Target, a CdiI immunity protein domain-containing protein from Geodermatophilaceae: MALSLIAEVEALLYRHDPVGINFGDNPDEYRPEAESIVARLPRARSVDDVLALVHEEFVYWFDEDIAGPADRYEDIARDVWAAWLARPSSAS

Starting binder, a nanobody (VHH): QVQLVESGGGLVQAEGSLRLSCLVSGDISSLPLLGWYRQAPGKQREFVARINSKGVTAYADSVRGRFTISKDNSKKTLYLQMGSLQPEDTAVYYCRLFNYGDYWGQGTQVTVSS

The predicted pose of the binder on its target:
């Protein structure tokens, strides 16, 4: 069975670890961020939309100085967008 | 140079409540992003809750609605109010500070009996 999109995004956020909080045995650390990002994906129209929303979520959850600049999230946005497009049962 | 000291753990009956505290001391002017984690025997350490500098909170699904994270900046103290405790909440609970260093407390044991 395919992983849920939330679980997939959670895992990729953990792998990228954009705010440096992965300590190797806390794989659920980014679950809240994954949930809020996935909730916003249906309204995204491009990878640039995904970049903006991912960065906004990280600023919200972690503060601006920890979250850092938007360009830190370019690889994350690409991976999240690809996962969204490849999802089973897309709304198309 | 930051130190974190947890307290408030203990033995409690199922459906009971506990309040954990984490005193942050050392060279720090205000509380940044802080969190609680736990590790039960034979399990990975898991996320419980986080609170950022502005008071925005996040919770693991397993504790949402039962646990409340809070902080008191003037006392440099992080709190975890745990309600409706169940035996599966038994674990060592750790506080963590996420500044540009990574600081952990030594942990406090919470044991929930049925």
């Amino acid at each position: 069975m395919a992983l849920s999109l939330i679980a997939e995004v959670e895992a990729l956020l953990y792998r990228h670890d954009p705010v440096g909080i992965n300590f190797g045995d806390n794989p659920d650390e980014y679950r809240p961020e994954a949930e809020s990002i996935v909730a916003r994906l249906p309204r995204a129209r491009s990878v640039d939309d995904v970049l903006a929303l991912v960065h906004e979520e990280f600023v919200y959850w972690f503060d601006e100085d920890i979250a850092g600049p938007a360009d830190r999230y370019e690889d994350i946005a690409r991976d999240v967008w690809a996962a969204w497009l490849a999802r089973p049962s897309s709304a198309s | 140079q930051v130190q974190l000291v947890e307290s408030g753990g203990g033995l409690v009956q199922a459906e009971g409540s506990l309040r954990l505290s984490c005193l942050v001391s050392g060279d720090i002017s205000s509380l940044p992003l802080l969190g609680w984690y736990r590790q039960a025997p034979g399990k990975q350490r898991e996320f419980v809750a986080r609170i950022n500098s502005k008071g925005v909170t996040a919770y693991a699904d397993s504790v949402r609605g039962r646990f409340t994270i809070s902080k008191d900046n003037s006392k440099k103290t992080l709190y975890l109010q745990m309600g409706s405790l169940q035996p599966e909440d038994t674990a060592v609970y750790y506080c963590r500070l996420f500044n540009y260093g990574d600081y952990w407390g030594q942990g406090t044991q919470v044991t929930v009996s049925s």

The target's site combines acidic residues, including E29, E33 and D63, with hydrophobic surfaces: the loop carrying V19, I21 and F23, and the helical residues Y60, W61, F62 and I66. Numbering is sequential along each chain, rather than following an antibody scheme.

All structures and outcomes here are computed, not measured. Each variant is built on the baseline, the best design so far, and compared with it.

## R50->V/R96->T

Q: Would R50->V/R96->T be a step backward for this binder?

A: Yes, predicted binding worsens sharply. In CDR2, R50 forms salt bridges with target E29 and E33, hydrogen-bonds to the E29 backbone and touches F62. In CDR3, R96 rests against target F23. The variant cannot be placed reliably, but valine could not preserve those polar bonds.

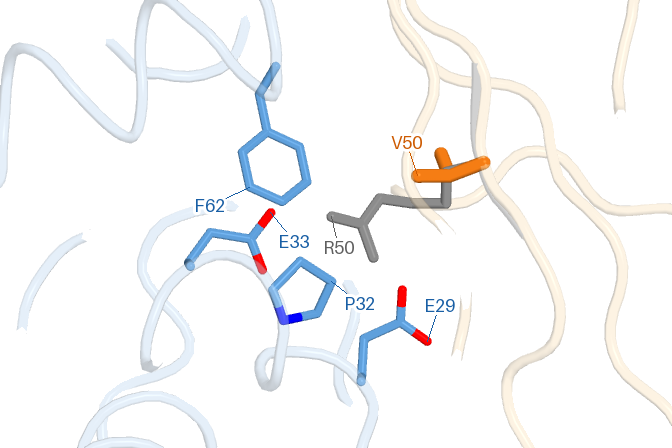
R50->V (old side chain gray, new orange) is overlaid on the earlier pose beside target E29, E33 and F62 (blue). Each close-up shows one of several predicted models, with close polar atoms joined by dashes; the text follows the consensus of the predictions, so the two can differ.

## S53->T/T57->W

Q: If S53->T/T57->W were the only difference from the baseline, would binding remain the same?

A: Yes, predicted binding is about the same, and the baseline stays. Threonine retains a hydroxyl and this CDR2 position's hydrogen bonds to target D63, adding some packing. Binder position 57 only grazes target W61 with either side chain.

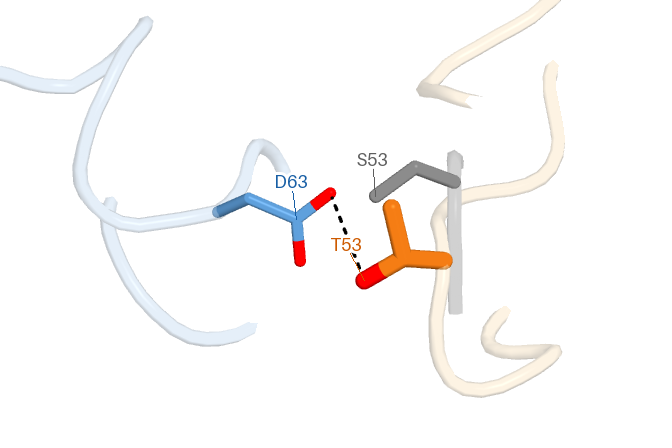
S53->T is shown with target D63.

## N52->Y/S53->N

Q: Where does N52->Y/S53->N stand relative to the baseline?

A: Far behind in predicted binding. In CDR2, N52 hydrogen-bonds to the backbone of target Y60 and W61, and joins S53 in bonding to target D63. Larger side chains may disrupt this close fit, though their placement is uncertain.

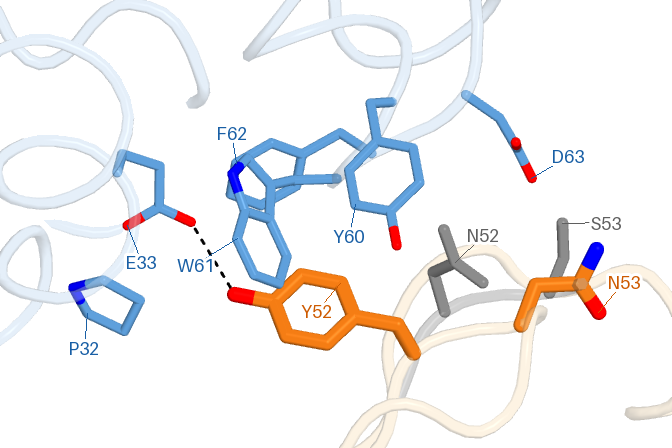
N52->Y/S53->N is shown with target Y60, W61, F62 and D63.

## N52->H/F98->Y

Q: Would N52->H/F98->Y be preferred over the baseline for engaging the target?

A: No, the baseline is predicted to bind better. Histidine may not reproduce N52's hydrogen bonds, while tyrosine adds a hydroxyl to the CDR3 ring lying against target I21. The new contacts are unresolved, and either swap could be responsible.

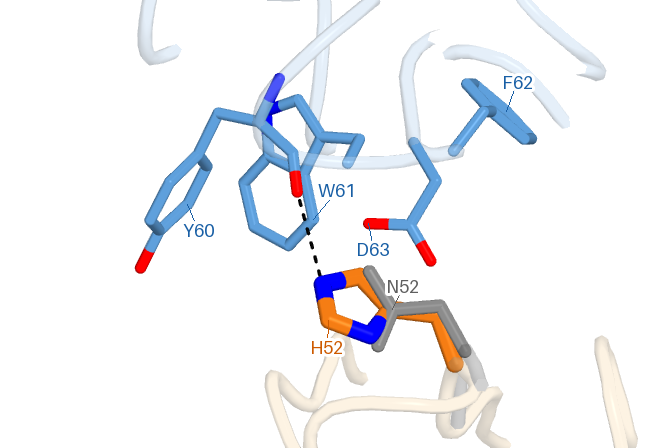
N52->H is shown with target Y60, W61, F62 and D63.

## N52->H/R96->V

Q: Would N52->H/R96->V set this binder back?

A: Yes, by a wide margin in the prediction. The swaps replace both the amide that bonds to the target backbone and the long side chain reaching target F23. No dependable pose emerges to show what takes their place.

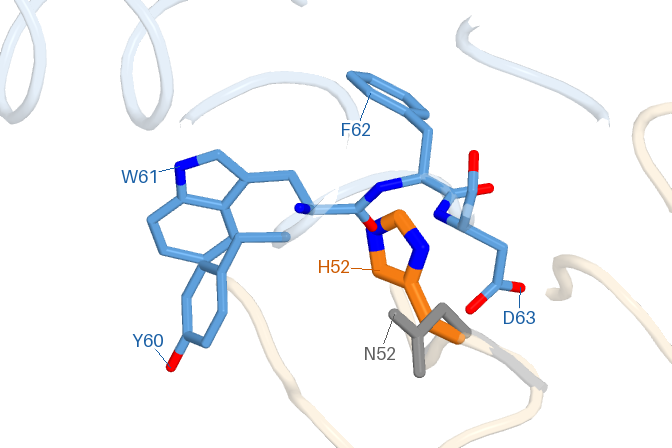
N52->H is overlaid on the earlier pose beside target Y60, W61 and D63.

## R50->K/F98->L

Q: With R50->K/F98->L as the only difference, would binding stay the same?

A: No, it is predicted to fall steeply. Lysine keeps the charge facing target E29 and E33 but lacks arginine's branched hydrogen-bonding group. Leucine offers target I21 less surface. Either could matter, but the modelled complex is too uncertain to tell.

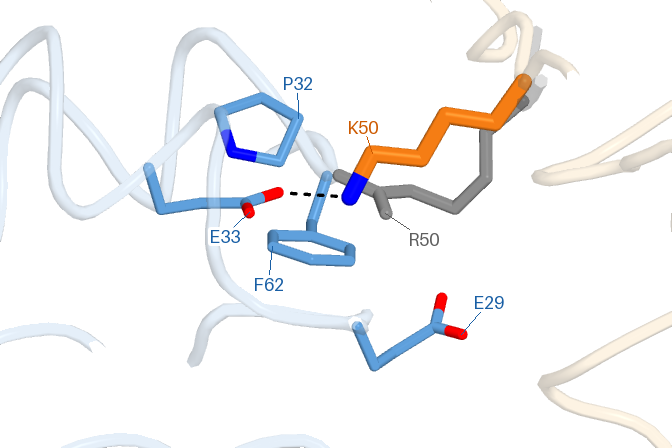
R50->K is shown with target E29, E33 and F62.

## L33->I/R96->D

Q: How does L33->I/R96->D compare with the baseline?

A: It trails in predicted binding. Isoleucine reshapes a CDR1 side chain touching target F62 and I66, while aspartate reverses the charge beside target F23. This acidic site may repel the added acid, although no trustworthy pose confirms it.

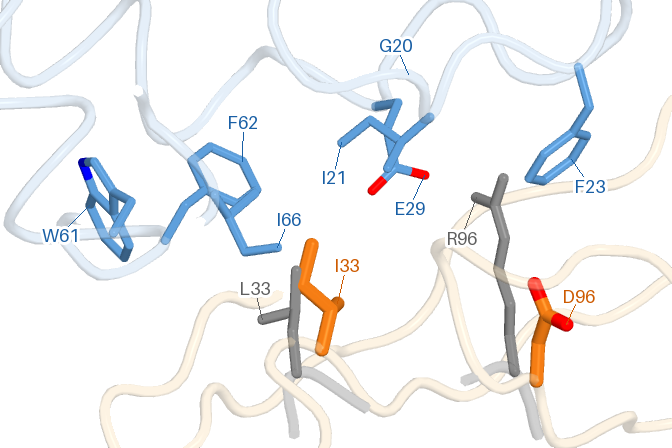
L33->I/R96->D is shown with target F23, E29, F62 and I66.

## N52->Y/Y59->V

Q: Would N52->Y/Y59->V be favored over the baseline?

A: No, the baseline is expected to bind far better. The variant's contacts are uncertain. Since Y59 in CDR2 only brushes target P32, replacing the hydrogen-bonding N52 is the likelier cause.

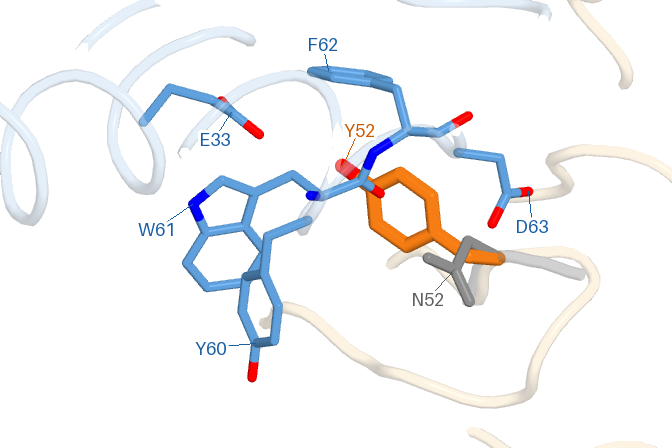
N52->Y is overlaid on the earlier pose beside target Y60, W61 and D63.

## V56->P/T57->N

Q: Would V56->P/T57->N be a step backward?

A: Yes, predicted binding worsens. Binder V56 sits against target Y60 and W61, while T57 hardly reaches the target. Proline restricts the backbone and might distort CDR2, but there is no reliable pose to check.

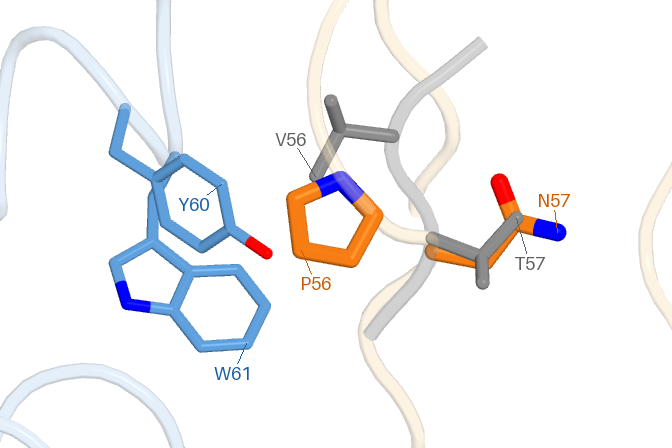
V56->P/T57->N is shown with target Y60 and W61.

## R96->M

Q: If R96->M were the only difference, would binding remain the same?

A: No, it is predicted to increase, and this variant becomes the baseline. Methionine only skims target F23, so its own packing does not explain the gain.

Elsewhere, binder R45 gains a salt bridge to target D25, binder P32 meets target I66, and F98 reaches target G20. Binder L33 leaves I66, while N52 and S53 lose some contact with D63. Removing arginine may let the interface settle differently.

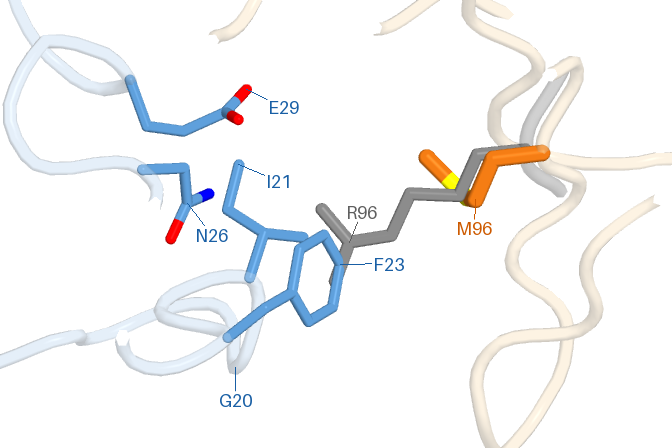
R96->M is shown with target G20, I21, F23 and E29.

## P32->A/Y59->H

Q: Where does the binder variant P32->A/Y59->H stand against the baseline?

A: Ahead in predicted binding, so both swaps carry forward. Their own contacts fade: A32 in CDR1 scarcely reaches target I66, and H59 has no steady partner. However, binder L31 now meets target D65, and N52 nestles against target W61 and F62. The benefit may be indirect, and neither swap alone can be credited.

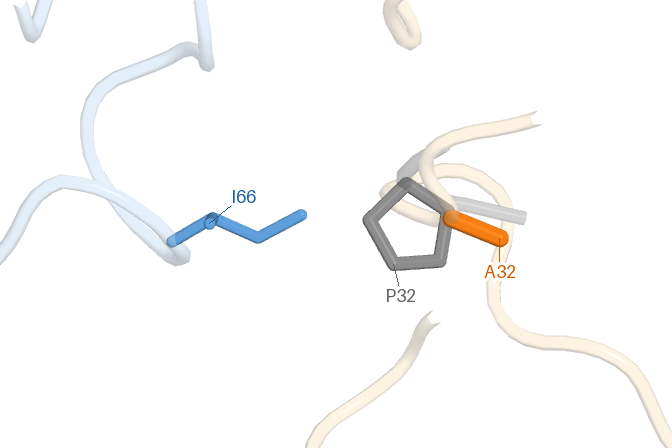
Binder P32->A is shown with target I66.

## L33->I/F98->L

Q: Would L33->I/F98->L be preferred for engaging the target?

A: No, the baseline is predicted to bind better. Its F98 covers target V19, G20, I21 and I66, whereas leucine reaches only I21. That loss may outweigh binder I33's added contact with I66 and the contacts N52 and S53 regain with target D63.

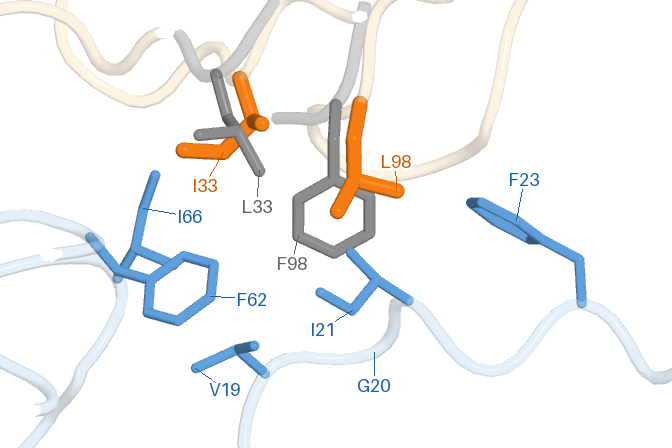
L33->I/F98->L is shown with target V19, G20, I21, F62 and I66.

## R50->Q/Y100->S

Q: Would R50->Q/Y100->S move this binder backward?

A: Yes, predicted binding is much worse. Neutral glutamine cannot form R50's salt bridges, and serine may be too short to keep the hydrogen bond from Y100 in CDR3 to target D65. Without a credible pose, these explanations remain inferences.

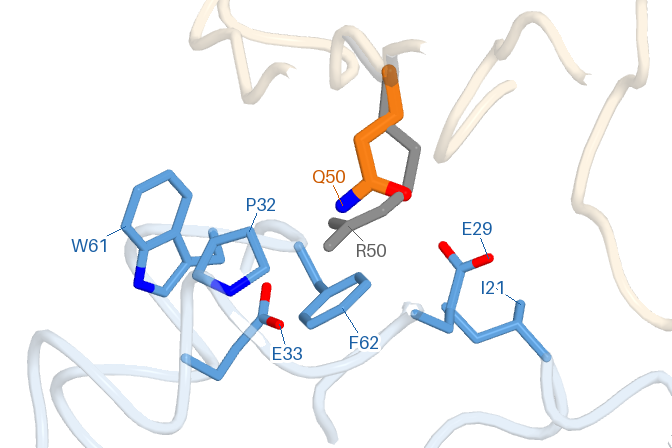
R50->Q is overlaid on the earlier pose beside target E29, E33 and F62.

## V56->M

Q: Would V56->M alone leave binding unchanged?

A: No, predicted binding drops greatly. Methionine keeps target Y60 but loses W61. Although binder R50 and Y100 gain packing, binder L31, Y37 and F47 lose theirs against target D65, F23 and E29, respectively. The longer side chain seems to shift the wider interface.

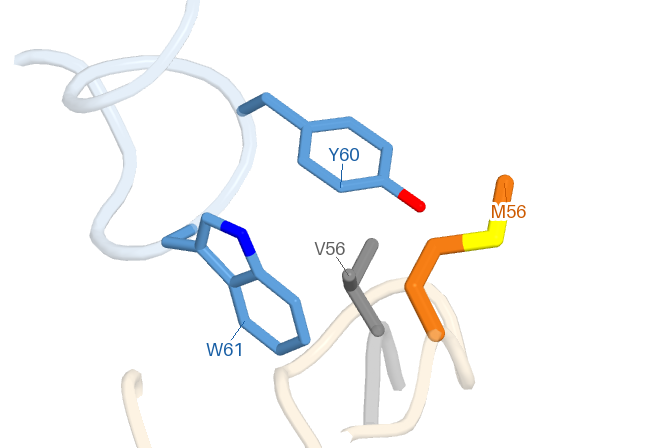
V56->M is shown with target Y60 and W61.

## K54->Y/F98->W

Q: Where does K54->Y/F98->W stand relative to the baseline?

A: Far behind, according to the prediction. In CDR2, tyrosine still touches target D63 but gives up K54's salt bridge to it. Tryptophan, despite its size, loses target V19 and G20, keeping I21 and I66. Both losses plausibly contribute.

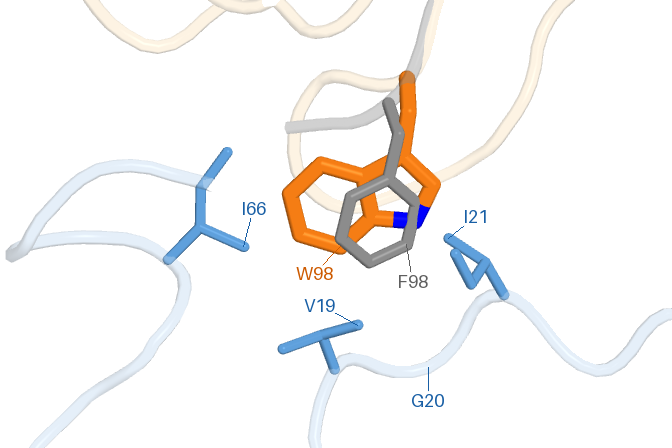
F98->W is shown with target V19, G20, I21 and I66.

## F98->H/D102->T

Q: Would F98->H/D102->T be preferred over the baseline?

A: Yes, it is predicted to bind better, and both swaps are kept. Histidine gives up target I66 but stays against G20 and I21 and hydrogen-bonds to the V19 backbone. Binder R50 also reaches I21. In CDR3, T102 preserves contact with target F23 while removing a negative charge. The new bond, reduced repulsion or both may help.

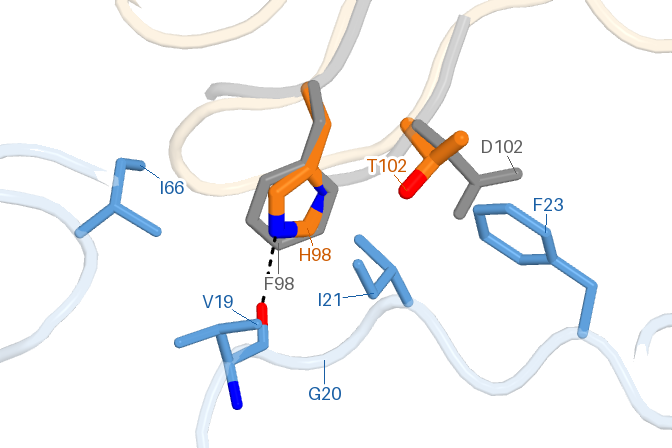
F98->H/D102->T is shown with target V19, G20, I21 and F23.

## What this target wants

The best design overall carries P32->A/Y59->H/R96->M/F98->H/D102->T: QVQLVESGGGLVQAEGSLRLSCLVSGDISSLALLGWYRQAPGKQREFVARINSKGVTAHADSVRGRFTISKDNSKKTLYLQMGSLQPEDTAVYYCMLHNYGTYWGQGTQVTVSS

It is predicted to bind far better than the start, with moderate confidence in the modelled interface.

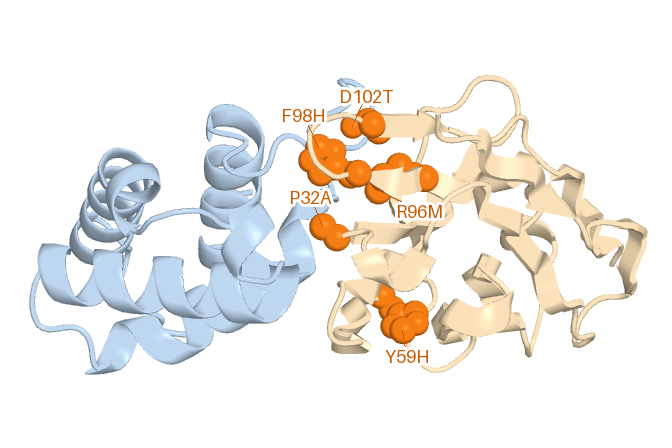
The final complex shows the target in pale blue, the binder in pale orange and the changed side chains as orange spheres.

The predictions favor preserving the core of CDR2: arginine at 50 for target E29 and E33, asparagine at 52 for the Y60 and W61 backbone, and compact valine at 56 against Y60. Target D63 suits serine or threonine at binder position 53 and lysine at 54. Binder L33 covers target F62, framework Y37 and W104 meet target F23, and framework R45 and R64 pair with target D25 and E35.

In CDR3, they favor methionine over arginine at 96, so positive charge does not help everywhere on this acidic site. They also favor a modest, hydrogen-bonding ring at 98 together with neutral threonine at 102.

They disfavor methionine at 56, and variants that replace R50 or N52, put an acid at 96, or use leucine or tryptophan at 98. Apart from the methionines at 56 and 96, these swaps come in pairs, so their individual effects remain inferred.